Biochemist: The target is a DNA-binding helix-turn-helix protein from Rothia: MENGSAHKDWEHEFGASVAIFSALAHPLRLAIAHHLVERPHSVSELHSCLGISQPLASHHLRILREAHVIEGQQQGRATIYSLKDHHISHIVTDVHAHTKEQS

The starting nanobody is: EVQLVESGGGLVQPGGSLRLSCAASGFTLSMWYMSWVRQAPGKGLEWIGVIYGSGSTYYNPSLKSLVTISRDNSKNTLYLQMNSLRAEDTATYYCARVLGWSGSGGGYRFDIWGQGTTVTVSS

The two are predicted to dock like this:
């Protein structure tokens, strides 16, 4: 029975959006995303400024990339990560601003 | 040492097209989000748009039908293509290096600006 089945359409409609929110539902991945709101960064820069190991930073970057929150570009020997687009930048920024305004 | 230099401005007739260039030195352009901003005579600054590291662009809604931002990483150069120019597009055009986004309605923040290049749309 496929007569306008909104139930099936909802899972297909929002699957990618859910993946984005799931990838951002972690303090360290939000911290990474916030650094990337300012500018692109290499994994070297990110693990240093976050005070974590490079393998741990790489792990979290992979989760973010697989969910299409960020993408990487090769620049010489390094991969440079940036937010996918302005939609992601605004989501990350607005959630943070919302929590600050709750005072 | 860090510098942005715009070029390509000049006189253009209404309906014409123009491509502005912004040469970056002292830093790698693709390591930063970059923006174009303009200022018409006697007016405030008007944000045009931004290009993200992916090449994805986001424009001022009132201008997006007129402009395209692109870059050439091999030349470390940012571009602004403008089409169907009108007299109200007369302005000094600046490229700027983004230093973040203000979620409280403040827009993009910039730490480095070029000197600007002037575009005059006149018959």
């Amino acid at each position: 029975m496929e007569n306008g089945s909104a139930h099936k359409d909802w899972e297909h409609e929002f699957g990618a959006s859910v993946a984005i929110f799931s990838a951002l539902a972690h303090p360290l991945r939000l911290a990474i995303a916030h650094h990337l709101v300012e500018r692109p960064h290499s994994v070297s820069e990110l693990h240093s400024c976050l005070g974590i190991s490079q393998p741990l930073a790489s792990h979290h970057l992979r989760i973010l990339r697989e969910a299409h929150v960020i993408e990487g570009q090769q620049q010489g020997r390094a991969t440079i990560y940036s937010l996918k687009d302005h939609h992601i930048s605004h989501i990350v920024t607005d959630v943070h601003a919302h929590t600050k305004e709750q005072s | 040492e860090v510098q942005l230099v715009e070029s390509g401005g000049g006189l253009v007739q209404p309906g014409g097209s123009l491509r502005l260039s912004c040469a970056a030195s002292g830093f790698t352009l693709s390591m930063w989000y970059m923006s174009w901003v303009r200022q018409a005579p006697g007016k405030g600054l008007e944000w045009i748009g931004v290009i993200y590291g992916s090449g994805s662009t986001y424009y001022n809604p009132s201008l997006k039908s007129l402009v395209t931002i692109s870059r050439d990483n091999s030349k470390n150069t940012l571009y602004l293509q403008m089409n169907s120019l009108r007299a109200e597009d007369t302005a000094t055009y600046y490229c700027a290096r983004v230093l973040g986004w203000s979620g409280s309605g403040g827009g993009y923040r910039f730490d480095i600006w070029g000197q600007g290049t002037t575009v005059t749309v006149s018959s």

How does it sit?

Structural biologist: All structures and binding effects here come from computation, not measurement. Numbering runs sequentially along each chain. In the binder's CDR1, Tyr33 hydrogen-bonds to the target backbone at Leu36 and Leu83. In CDR2, Tyr52 and Tyr58 meet target His86, while Trp101 in CDR3 rests against target His90 and Thr93 on the same helix.

Biochemist: How would you classify phenylalanine in place of both Tyr108 and Arg109 in CDR3?

Structural biologist: Strongly detrimental to predicted affinity. Tyr108 originally grazes target His86 and His90, and Arg109 grazes target Glu38. The variant has no reliable pose, and such light contacts don't explain the drop.

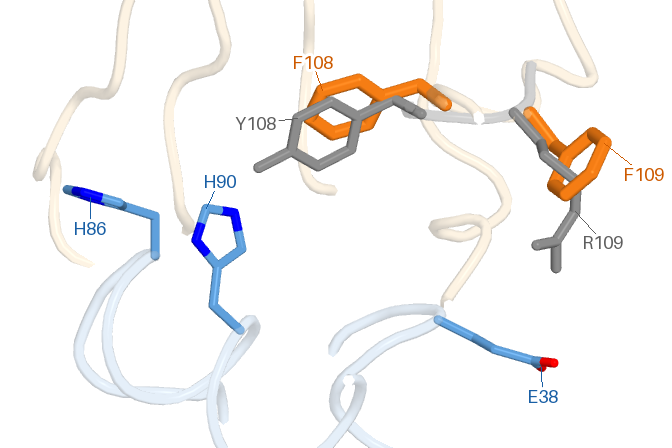
Phenylalanines at binder positions 108 and 109 near target Glu38, His86 and His90, with old side chains gray, new ones orange and target residues blue. Only one of the repeated predictions is pictured each time, with dashes for its possible hydrogen bonds; the text goes by what most predictions agree on, which may be fewer bonds.

Biochemist: Is serine in place of Met31, with tryptophan in place of Tyr52, an improvement?

Structural biologist: No, a predicted step backward. Met31 normally touches target Ile80, and Tyr52 target Asp85, His86 and Ser89. Either fit could suffer, but the new arrangement is uncertain.

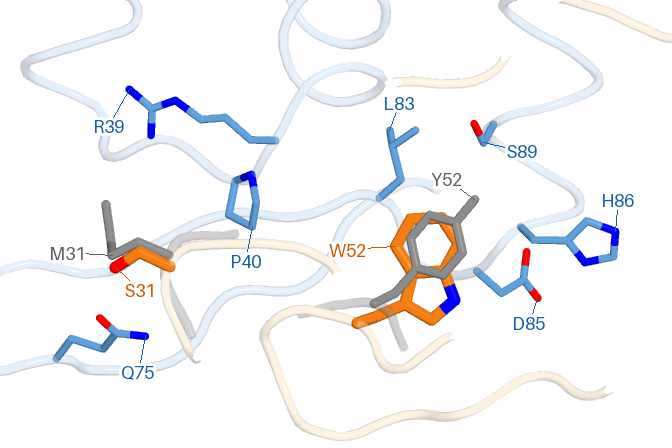
Binder Ser31 and Trp52, with target Gln75, Asp85 and His86.

Biochemist: Does glycine in place of Ser30, with aspartate in place of Ser54, cost anything?

Structural biologist: Yes, much predicted binding is lost. The serines hydrogen-bond to target Gln75 and the Lys84 backbone, respectively. Aspartate might repel target Glu71, though no dependable pose shows this.

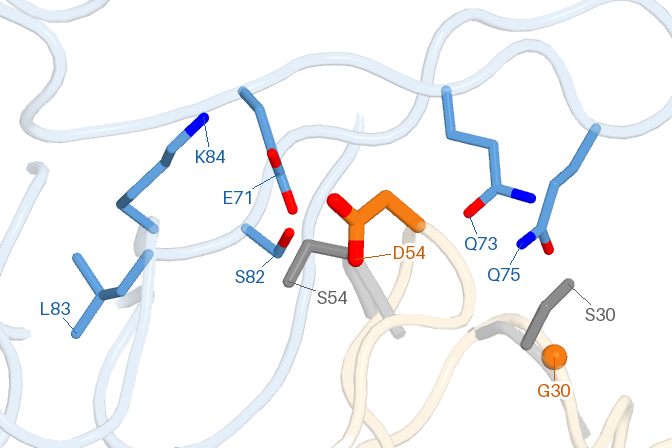
Binder Gly30 and Asp54, with target Glu71, Gln75 and Lys84.

Biochemist: Is glycine in place of Ser54 an upgrade?

Structural biologist: Yes, a large predicted upgrade. Serine's bond to the target's Lys84 backbone gives way to one from glycine's backbone to target Glu71. Removing the side chain may let CDR2 settle better. This becomes the parent sequence.

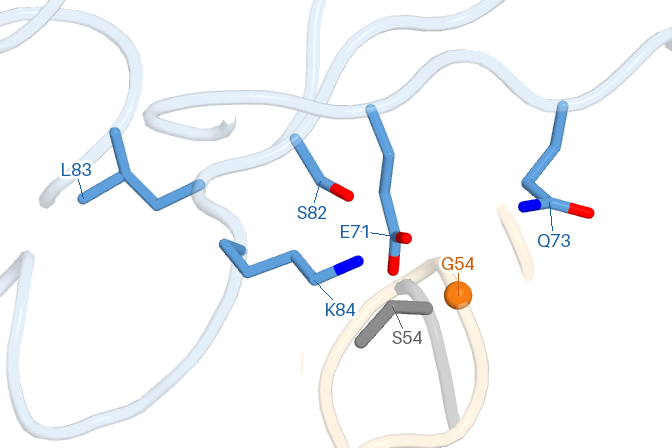
Glycine replacing binder Ser54, near target Glu71 and Lys84.

Biochemist: How does valine in place of Gly53, with serine in place of Gly103, fare?

Structural biologist: It is predicted to fare better. Gly53 only brushes target Gln73 and Ser82, whereas valine nestles against both and Pro40. Ser103 turns a faint contact with target Asp94 into a hydrogen bond. Either could help, and both join the parent sequence.

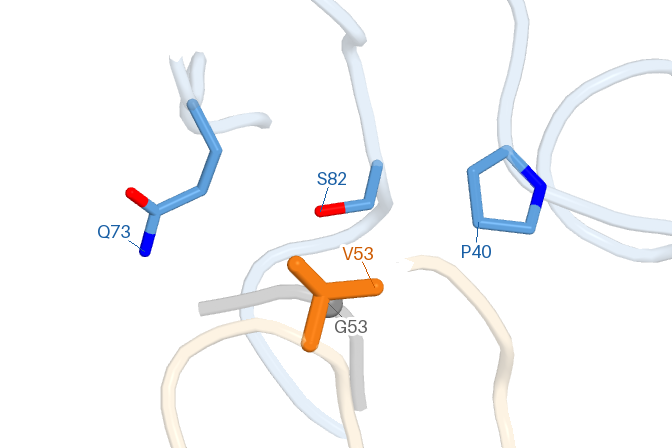
Valine replacing binder Gly53, near target Pro40, Gln73 and Ser82.

Biochemist: Is aspartate in place of Ser56, with serine in place of Tyr58, enhancing, neutral or detrimental?

Structural biologist: Sharply detrimental, as modelled. Asp56 keeps the contact with target Asp85 and adds hydrogen bonds to His86. Ser58 still touches that histidine but loses target His90, so losing the ring may outweigh the new bonds.

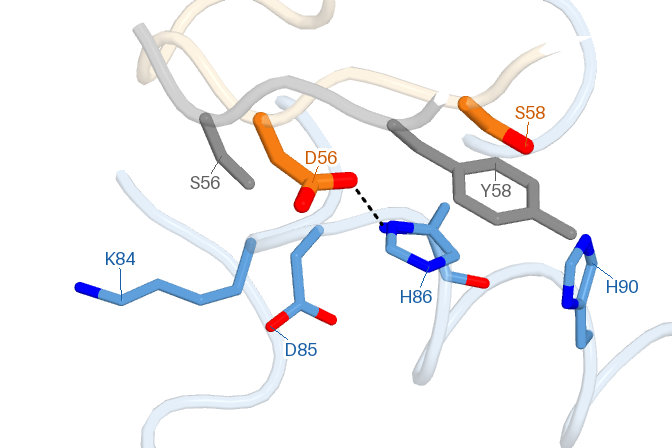
Binder Asp56 and Ser58, with target Asp85, His86 and His90.

Biochemist: Does arginine in place of Tyr33, with tyrosine in place of Gly100, improve on the parent sequence?

Structural biologist: No, it's a long step backward in predicted binding, with no trustworthy pose. Both original residues hydrogen-bond to the target backbone, Gly100 at Glu38, and those close fits may not tolerate different shapes.

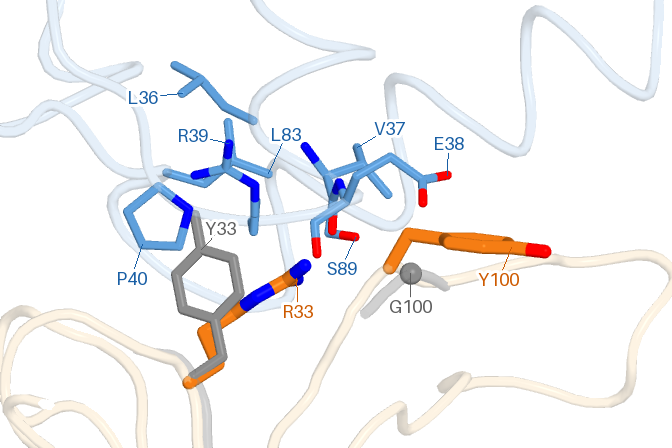
Binder Arg33 and Tyr100 overlaid on the parent pose, with target Leu36, Glu38 and Leu83.

Biochemist: Is there a cost to tyrosine in place of Met31, with glutamate in place of Gly100?

Structural biologist: Yes, a heavy predicted cost. Flexible Met31 lies across target Gln73, Gln75 and Ile80. The variant's placement is unclear, but glutamate could crowd or repel target Glu38.

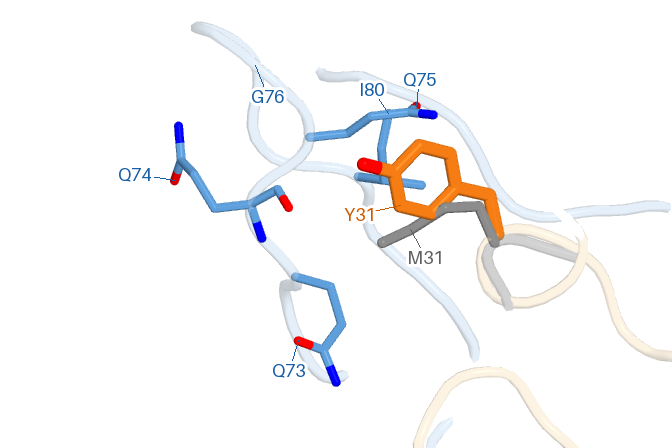
Binder Tyr31 overlaid on the parent pose, with target Gln73, Gln75 and Ile80.

Biochemist: Is leucine in place of Tyr52 an upgrade?

Structural biologist: No, a major computed downgrade, without a convincing pose. Tyrosine lies against target Asp85 and His86, and branched leucine presumably cannot replace its flat ring and polar tip.

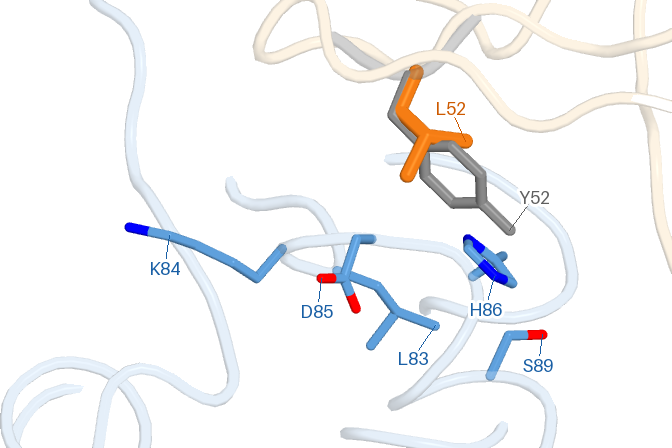
Binder Leu52 overlaid on the parent pose, with target Asp85 and His86.

Biochemist: How does the design with tryptophan in place of Tyr52 and asparagine in place of Ser56 compare with the parent sequence?

Structural biologist: It is predicted to fare far worse. Trp52 adds target Leu83 and Lys84 to tyrosine's contacts, but Asn56 leaves target Asp85, and Gly54 loses its bond to target Glu71. The extra bulk may displace CDR2.

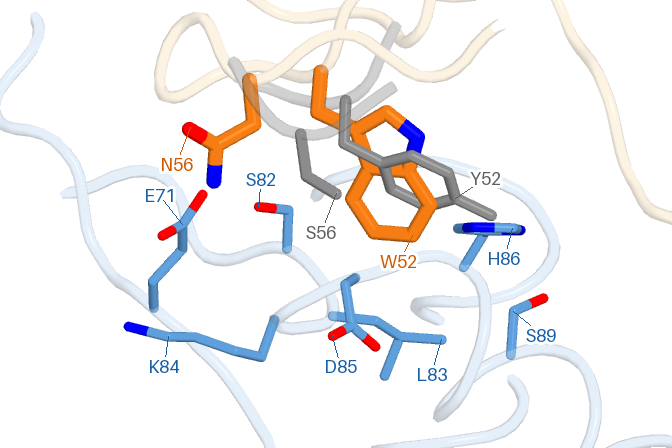
Binder Trp52 and Asn56, with target Glu71, Lys84 and Asp85.

Biochemist: How would you classify tyrosine in place of Val53, with aspartate in place of Gly54?

Structural biologist: Severely detrimental to computed affinity. The pose is unresolved, but tyrosine may overfill valine's niche by target Gln73 and Ser82, and aspartate may disrupt glycine's backbone bond to target Glu71.

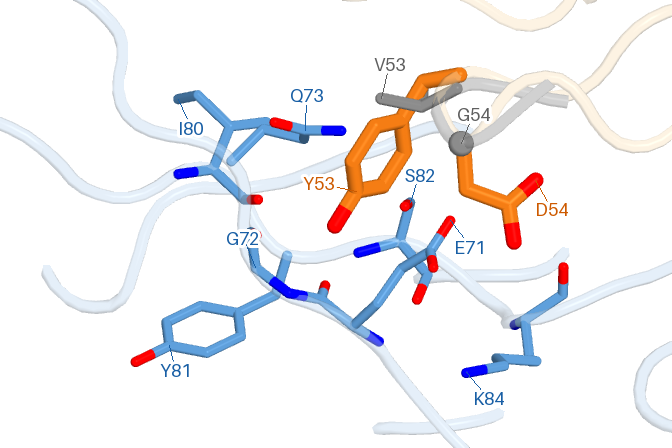
Binder Tyr53 and Asp54 overlaid on the parent pose, with target Glu71, Gln73 and Ser82.

Biochemist: Is tyrosine in place of Trp32, with histidine in place of Tyr58, an improvement?

Structural biologist: No, a big predicted setback. Tyr32 retains the contact with target Arg39. His58 hydrogen-bonds to target His86 but loses His90, again suggesting that tyrosine's reach matters.

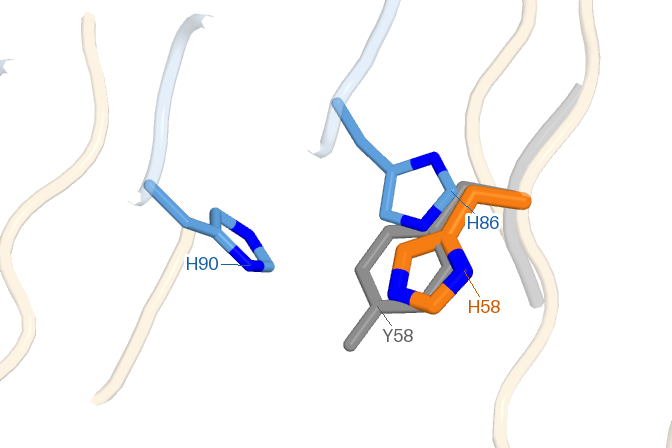
Histidine replacing binder Tyr58, near target His86 and His90.

Biochemist: Does lysine in place of Tyr52, with histidine in place of Tyr58, cost anything?

Structural biologist: Yes, expected binding falls steeply, and no clear pose emerges. Both tyrosines around target His86 are gone, probably taking their ring packing with them.

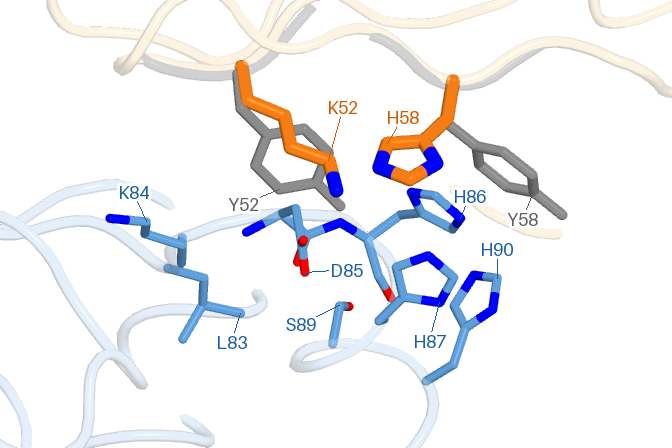
Binder Lys52 and His58 overlaid on the parent pose, with target Asp85, His86 and His90.

Biochemist: Is tyrosine in place of both Thr28 and Met31 an upgrade?

Structural biologist: No, a predicted downgrade. Tyr28 loses threonine's hydrogen bond to target Gln75, while Tyr31 keeps target Gln75 and Ile80 but loses Gln73. Rigid rings may suit these strands less well.

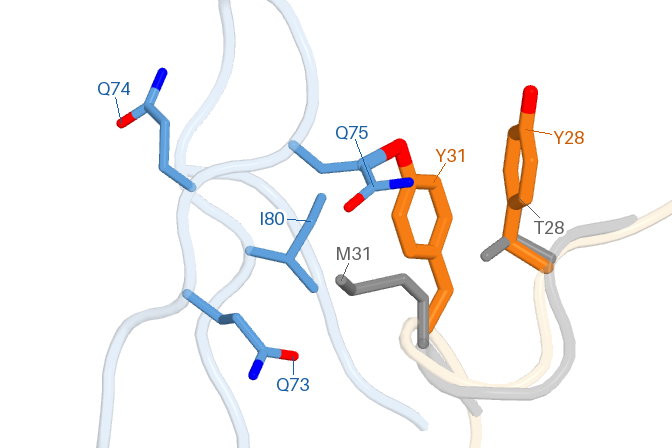
Binder Tyr28 and Tyr31, with target Gln73, Gln75 and Ile80.

Biochemist: How does serine in place of Tyr58, with glutamate in place of Gly100, fare?

Structural biologist: Far worse, by prediction. Packing against target His86 and His90 and the backbone bond to Glu38 are both at risk, though there is no firm pose to inspect.

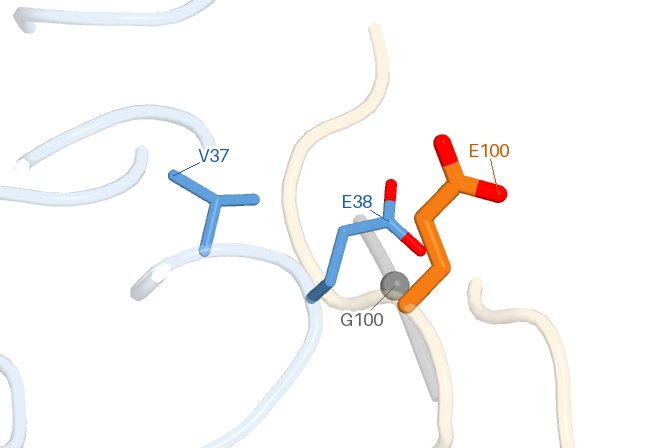
Binder Glu100 overlaid on the parent pose, with target Val37 and Glu38.

Biochemist: How would you classify arginine in place of Val98, with tyrosine in place of Trp101?

Structural biologist: Enhancing for predicted affinity. Val98 hardly reaches target Glu38, whereas arginine lies against it, plausibly helped by opposite charge, and hydrogen-bonds to the target's Val37 backbone. Tyr101 keeps target Val37 and Thr93 but releases His90. Neither mutation can be credited alone, and both are kept.

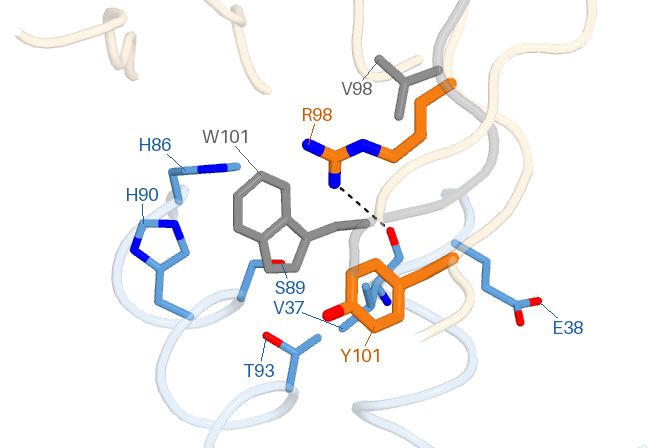
Binder Arg98 and Tyr101, with target Val37, Glu38 and Thr93.

Biochemist: Which design ranks best overall?

Structural biologist: The one with Val53, Gly54, Arg98, Tyr101 and Ser103, which has a confidently modelled interface and is predicted to bind far better than the start: EVQLVESGGGLVQPGGSLRLSCAASGFTLSMWYMSWVRQAPGKGLEWIGVIYVGGSTYYNPSLKSLVTISRDNSKNTLYLQMNSLRAEDTATYYCARRLGYSSSGGGYRFDIWGQGTTVTVSS

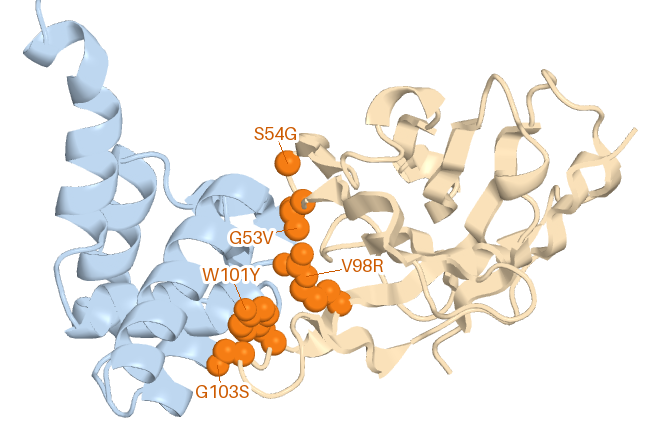
The final complex, with the target pale blue, the binder pale orange and side chains differing from the start as orange spheres.

Biochemist: What does this target want from a binder?

Structural biologist: The predictions favor tyrosines at 52 and 58 around target His86, with Tyr33 and Gly100 bonding to the target backbone. They favor glycine at 54, compact valine at 53, flexible methionine at 31, and Arg98 beside target Glu38, accompanied by Tyr101. They disfavor acidic residues facing target Glu38 or Glu71, shorter side chains at 58, and added bulk at 52. Only Gly54 and Tyr52 are supported by single mutations, so the rest is inferred from pairs.